# A helical minibinder against a Hymenobacter DUF2314 protein

We start with a 73-residue minibinder that lies against its target mainly through its third and fourth helices. The target is a DUF2314 domain-containing protein from Hymenobacter, possibly just one domain of it.

Here is the target: MPARLVGTELAAIVHDVDATLAQPIRQARQKLSSVKKRYAAGLPAGQTLYLTTRIFDSDGQFEQVFVRVSSWQDKIVTGTLANKLEAVHEYQPNQSITFPEQAVLDWTITAADGQEEGNYVGKFIDRLQSKGKE

And here is the starting design: SMSEEEYDRIIAKLPQDKRDILQSAVDALDEEGLEAYEAYMRQLVAELFGEYSPTEVNDMIYMLIRKKIAANQ

Predicted structure:
């Protein structure tokens, strides 16, 4: 399961989360229809699809989460929350969630050997966090 | 969790202003974009707090999206 910054932690680092993430989100969404077709055709054994979306609580907090996809029919995605929740208190770990595909920010396909494809947002965030070490 | 018929009844009983926001969230996905959808979602979660969880609000959105898709076929 990919590990990445949650929305609250990211907001402490950057002034405008939406503006900062706009480019990697656009890159990811440009490929989303092909990812959907690959999922519908069946991923190779050992590969898992995660989709990234935001969930919101009644306090106005949000969290960017990885969802391990179990169903993607028409424009609706169902899956299981796959990351530790730190900001959104009204959800449970490993909770099942349904959301529209149009709310997807990013996609990640992992293989059994640890290779990952996609995750444009997560890779961008990793670069932001590590830049001070160069 | 709740059936489609249960969600239909809940949505029908919502005050008109709440139903309008719910429908605006659904329509924003096709007409305005992701940022508008998320703004409506934040509003809906905050305004329906105490009666419905954020998950239940998402399920209401899902039901309305399904209905919109069916109506366009």
């Amino acid at each position: 399961m990919p590990a990445r910054l949650v929305g609250t932690e990211l907001a402490a680092i950057v002034h405008d989360v939406d503006a900062t993430l706009a480019q990697p989100i656009r890159q990811a969404r440009q490929k989303l229809s092909s990812v959907k077709k690959r999922y519908a055709a069946g991923l190779p054994a050992g590969q898992t699809l995660y989709l990234t979306t935001r969930i919101f609580d009644s306090d106005g907090q949000f969290e960017q989460v990885f969802v391990r996809v179990s169903s993607w029919q028409d424009k609706i995605v169902t899956g299981t929350l796959a990351n530790k929740l730190e900001a959104v208190h009204e959800y449970q770990p490993n909770q099942s969630i349904t959301f529209p595909e149009q709310a997807v920010l990013d996609w990640t396909i992992t293989a059994a050997d640890g290779q990952e494809e996609g995750n444009y947002v997560g890779k961008f965030i990793d670069r932001l966090q590590s830049k001070g070490k160069e | 969790s709740m059936s489609e018929e249960e969600y239909d009844r809940i949505i029908a009983k919502l005050p008109q202003d709440k139903r309008d926001i719910l429908q605006s969230a659904v329509d924003a996905l096709d007409e305005e974009g992701l940022e508008a959808y998320e703004a409506y979602m934040r509003q809906l979660v905050a305004e329906l707090f105490g009666e419905y969880s954020p998950t239940e609000v998402n399920d209401m959105i899902y039901m309305l999206i399904r209905k919109k898709i069916a109506a366009n076929q």

Every structure and every effect on binding we discuss is computed, and none is measured in a laboratory.

On the binder's third helix, Glu38, Met41 and Arg42 gather around target Phe56, and Glu38 forms a salt bridge with target Arg54. In the loop that follows, binder Phe49 rests against target Ser58. The fourth helix meets target Ile76, Glu90, Tyr91, Thr98 and Pro100. We compare each variant with the running best, beginning with this design.

## 1. Ala46→Lys

On the matter of Ala46→Lys, predicted binding improves. This third-helix position only grazes target Ser58, before and after, while elsewhere binder Tyr37 gains contact with target Pro100. A positive charge may suit the target loop carrying Asp57 and Asp59, although no salt bridge to it appears. We carry Lys46 forward.

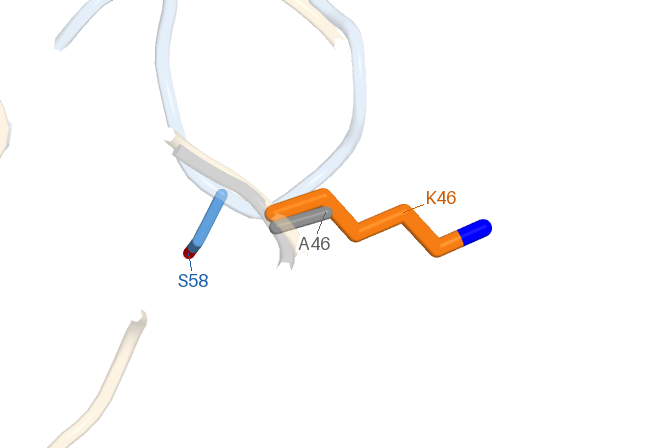
Ala46→Lys beside target Ser58, with the old side chain gray, the new one orange and target residues blue. Here and below, any dashes link polar atoms that lie close in one sampled model; a bond that most other predictions lack is treated as absent in the text.

## 2. Glu38→Gln

For Glu38→Gln, the predicted binding outlook is strongly negative. Glutamine still lies against target Arg54 and Phe56, and it removes a like-charge pairing with target Asp18, but it gives up the salt bridge to Arg54. That bridge seems to be worth more than the repulsion costs. We keep Glu38.

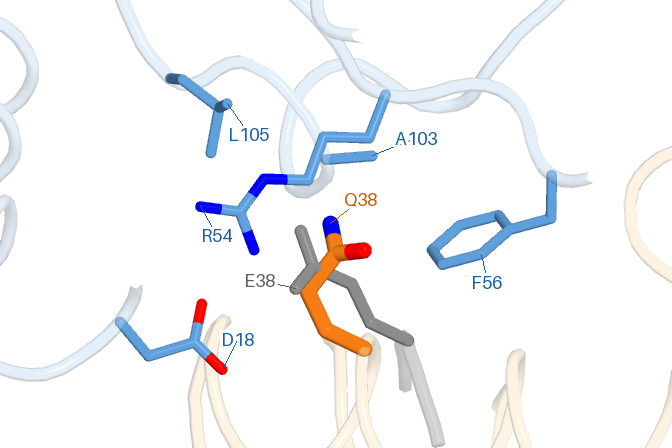
Glu38→Gln among target Asp18, Arg54, Phe56, Ala103 and Leu105.

## 3. Phe49→Val

Where Phe49→Val is made, the binder's predicted affinity slips. Phenylalanine reaches from the binder's loop to both target Ser58 and Glu90, whereas valine meets only Ser58. The shorter side chain probably covers too little of these target loops. The running best is unchanged.

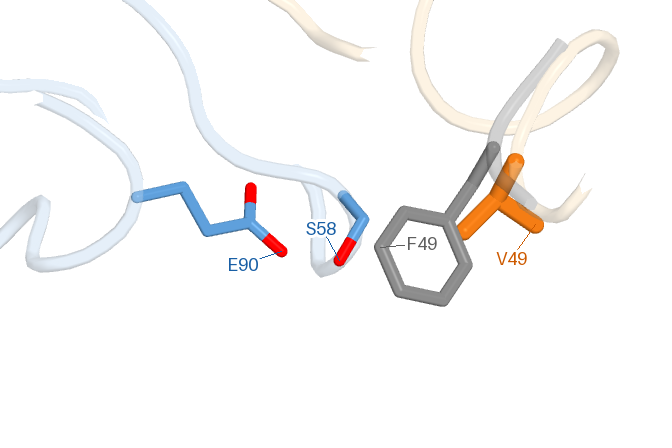
Phe49→Val with target Ser58 and Glu90.

## 4. Lys46→Tyr

A quick look at Lys46→Tyr: it seems to hurt predicted binding badly. Lysine only brushes target Ser58, yet with tyrosine the binder cannot be placed reliably, so we have no new contacts to read. Perhaps a neutral, bulky ring suits this acidic loop less well than a flexible positive side chain. Lys46 stays.

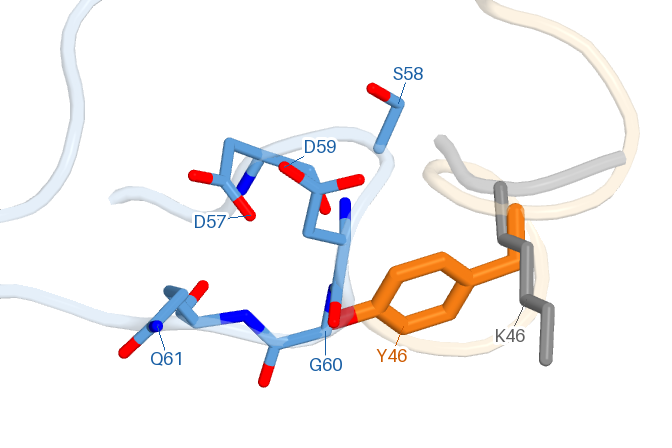
Lys46→Tyr laid onto the earlier design's pose, beside target Asp57 through Gln61.

## 5. Leu29→Asn

As for Leu29→Asn, predicted binding suffers severely. Leucine, on the second helix, sits against target Pro100 and Gln102, and the asparagine variant has no dependable binding arrangement. A proline ring offers a nonpolar surface, which a short polar amide would probably cover poorly. We keep Leu29.

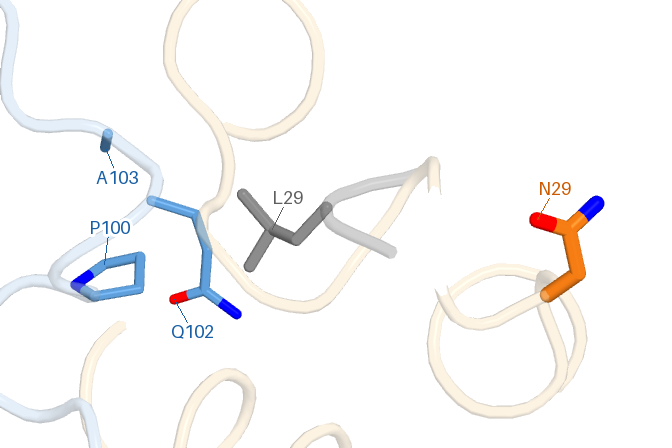
Leu29→Asn overlaid on the earlier design's pose, near target Pro100, Gln102 and Ala103.

## 6. Val45→Leu

The computed outlook for Val45→Leu is strongly negative. Valine, on the third helix, fits against target Phe56 and Asp57; with leucine, the binder's placement becomes uncertain. Both side chains are hydrophobic, so we might suspect shape, since leucine branches one carbon farther from the backbone. Val45 remains.

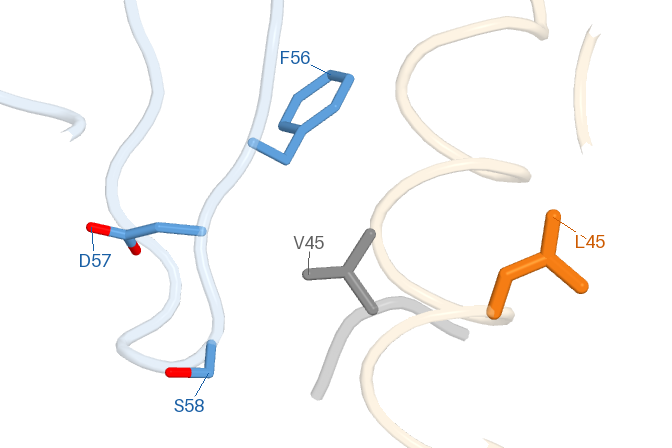
Val45→Leu laid onto the earlier design's pose, with target Phe56, Asp57 and Ser58.

## 7. Asp59→Ile

With Asp59→Ile on the binder's fourth helix, predicted affinity falls sharply. Aspartate makes only glancing contact with target Thr98, and isoleucine has no consistent partner on the target. Binder Arg42 even gains a hydrogen bond to the backbone of target Gly60. These contacts do not explain the loss, and the binder keeps Asp59.

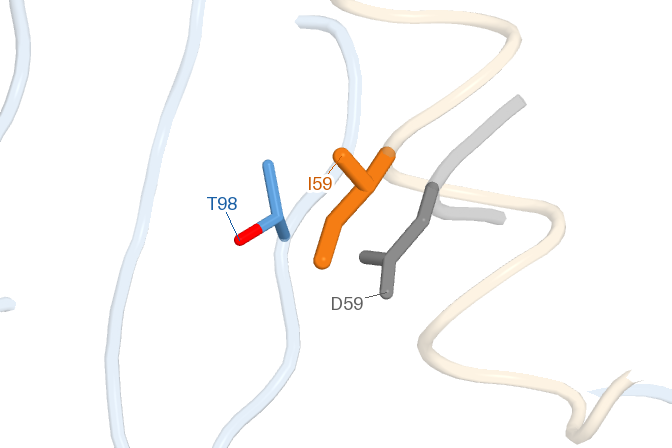
Binder Asp59→Ile beside target Thr98.

## 8. Pro54→Val

A quick pass on Pro54→Val: it seems to hurt modelled binding. Both residues, on the binder's fourth helix, touch target Glu90 and Tyr91, so the contacts give us no reason. Proline restricts the backbone and often suits the beginning of a helix, which may matter here. We retain Pro54.

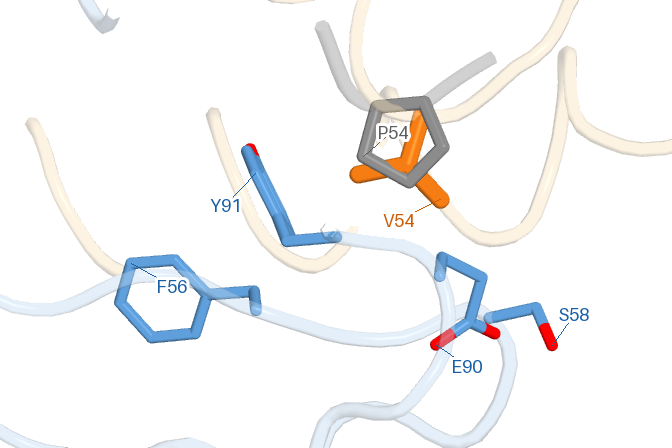
Pro54→Val with target Phe56, Ser58, Glu90 and Tyr91.

## 9. Glu38→Asp

On the matter of Glu38→Asp, predicted binding suffers greatly. Glutamate bridges to target Arg54 and lies against target Phe56, but the aspartate variant yields no trustworthy complex. Glutamine keeps the length without the charge, and aspartate keeps the charge without the length. Together they suggest that this position needs both, and Glu38 stays.

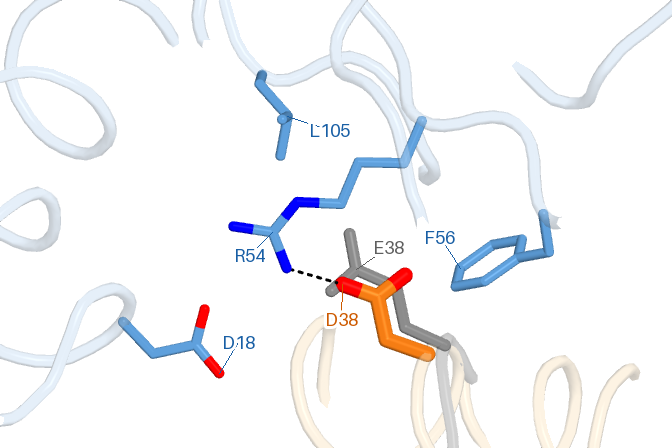
Glu38→Asp overlaid on the earlier design's pose, among target Asp18, Arg54, Phe56 and Leu105.

## 10. Glu35→Asp

For Glu35→Asp, the modelled binding outlook is very poor. Glutamate, on the third helix, sits near the like charge of target Asp18, while aspartate makes no lasting target contact. We might expect that separation to help. Elsewhere, binder Asn58 loses its hydrogen bond to target Tyr91, but the contacts do not convincingly explain so large a drop. We keep Glu35.

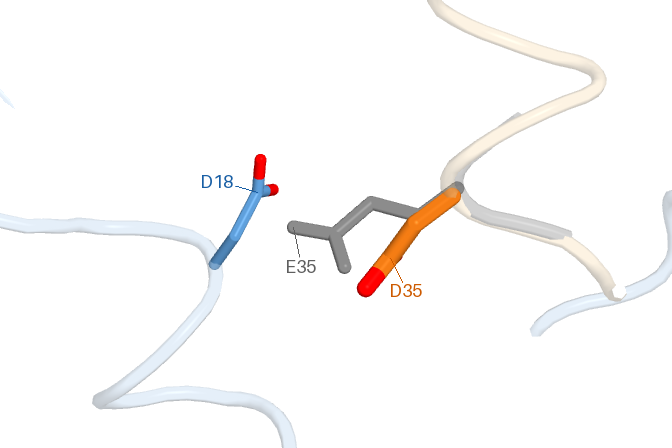
Glu35→Asp with target Asp18.

## 11. Tyr62→Val

Where Tyr62→Val is made, predicted affinity climbs. Tyrosine, on the fourth helix, contacts target Ile76 and Thr98; valine keeps both and adds target Phe99. A compact hydrophobic side chain may let the helix settle more snugly against these strands.

Meanwhile, binder Asn58 trades its hydrogen bond with target Tyr91 for one with the backbone of target Thr98, and binder Tyr37 leaves target Pro100. Val62 joins Lys46 in the running best.

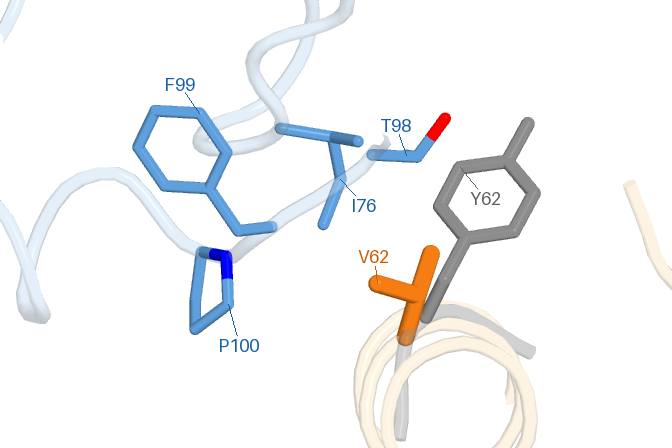
Tyr62→Val against target Ile76, Thr98, Phe99 and Pro100.

## 12. Val62→Trp

A quick look at Val62→Trp: it appears to damage predicted binding severely. Valine's fit against target Ile76, Thr98 and Phe99 gives way to a complex too uncertain to interpret. With tyrosine also ranking below valine, the likely lesson is that this patch has limited room for a large ring. Val62 stays.

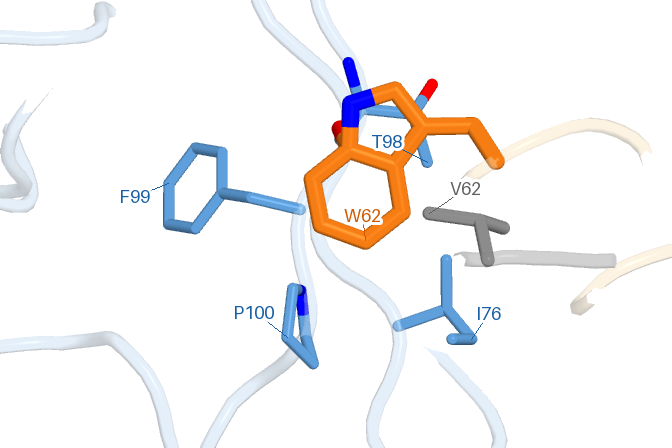
Val62→Trp laid onto the earlier design's pose, with target Ile76, Thr98, Phe99 and Pro100.

## 13. Val45→Leu

As for Val45→Leu, now in a binder carrying Val62, predicted binding again suffers heavily. This time we can read the contacts: valine touches target Phe56 and Asp57, while leucine retains only Phe56. A like-charge pairing between binder Arg42 and target Arg54 also disappears, without rescuing the variant. Shape remains a plausible explanation, and we keep Val45.

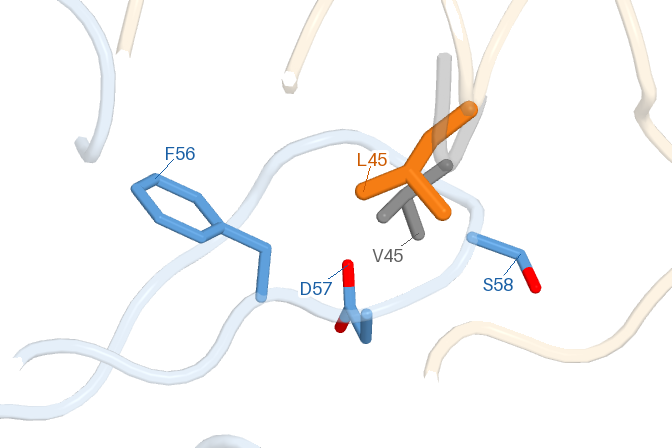
Val45→Leu beside target Phe56, Asp57 and Ser58.

## 14. Phe49→Lys

The predicted binding outlook for Phe49→Lys is positive. In the running best, phenylalanine contacts just target Ser58. Lysine preserves that contact and adds a salt bridge to target Asp59. Binder Lys46 also comes to rest against target Asp59 and Gly60, and binder Pro54 against target Phe56.

Lysine plausibly does two jobs, with its carbon chain covering the serine and its charged tip pairing with the aspartate. We carry Lys49 forward.

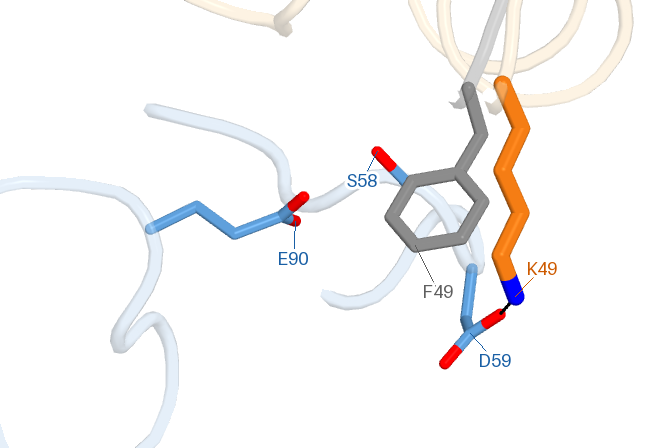
Phe49→Lys with target Ser58, Asp59 and Glu90.

## 15. Tyr37→Arg

With Tyr37→Arg, the binder's computed affinity drops steeply. Tyrosine, on the third helix, lies against target Ala103, whereas arginine only skims target Phe56, Pro100 and Ala103. Binder Val45 also loses touch with target Asp57. The residues around the arginine are nonpolar, and they probably accommodate an aromatic ring better than a charged group. Tyr37 remains.

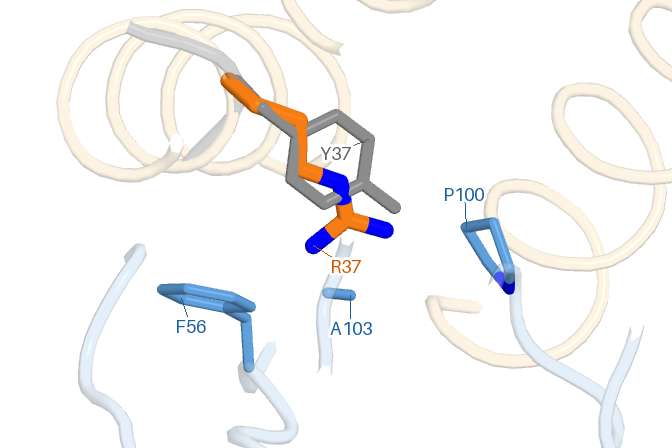
Tyr37→Arg among target Phe56, Pro100 and Ala103.

## 16. Val45→Arg

A quick pass on Val45→Arg: it seems to hurt predicted binding. Arginine keeps valine's contact with target Asp57, lies against target Phe56, and forms hydrogen bonds to that residue's backbone and to target Tyr91. But binder Arg42 loses its hydrogen bond to the backbone of target Gly60, and binder Pro54 exchanges target Phe56 and Asp57 for Tyr91.

The local gains apparently fail to repay the disturbance nearby, though they may explain why arginine costs less than the smaller leucine. We keep Val45.

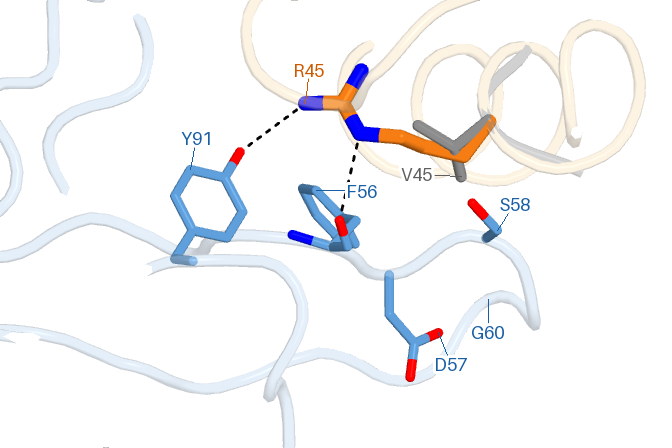
Val45→Arg with target Phe56, Asp57, Ser58, Gly60 and Tyr91.

## 17. Lys49→Ile

On the matter of Lys49→Ile, predicted binding suffers greatly. Isoleucine still meets target Ser58 but cannot form the salt bridge to target Asp59. Hydrogen bonds from binder Arg42 to target Gly60 and from binder Thr55 to target Gln95 go too, as does binder Val45's contact with target Asp57. This suggests that the charge pair helps steady the wider interface. Lys49 stays.

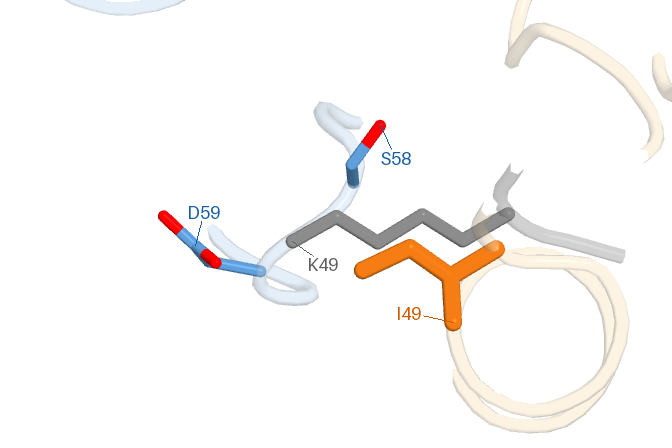
Lys49→Ile beside target Ser58 and Asp59.

## The best design and what the target wants

The best of the series carries Ala46→Lys + Phe49→Lys + Tyr62→Val. It is predicted to bind far better than the start, and its interface is modelled with confidence.

Here is its sequence: SMSEEEYDRIIAKLPQDKRDILQSAVDALDEEGLEAYEAYMRQLVKELKGEYSPTEVNDMIVMLIRKKIAANQ

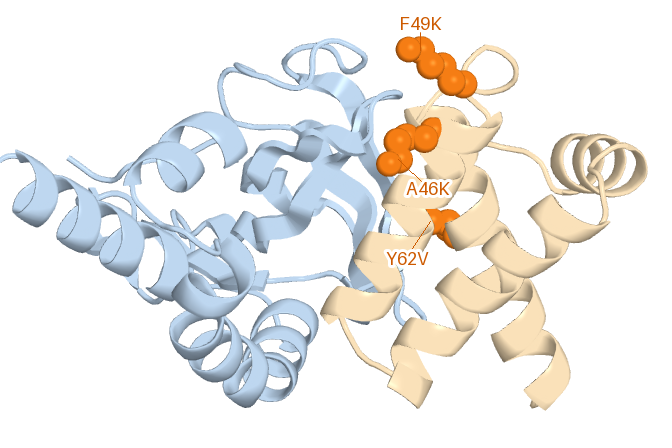
The whole final complex, with the target pale blue, the binder pale orange and the side chains that differ from the start as orange spheres.

So what do the predictions favor? Around target Phe56, they favor a helix presenting Glu38, Met41 and Arg42, with glutamate supplying the charge and reach for target Arg54. Along the target's acidic loop, they favor lysines at binder positions 46 and 49, the latter pairing with target Asp59, and a compact valine at 45.

Against the target's strands and neighboring nonpolar surface, they favor valine at binder position 62, leucine at 29 and tyrosine at 37. Binder Leu34 and Ile65 also cover this region, although, like Met41 and Arg42, they are never varied here. Binder Glu35, Pro54 and Asp59 rank above their replacements for reasons the contacts leave open.

Finally, the predictions advise against neutralizing or shortening binder Glu38, putting large rings at 46 or 62, lengthening Val45, placing a branched hydrophobic residue at 49, or turning a polar or charged group toward target Pro100 from binder position 29 or 37.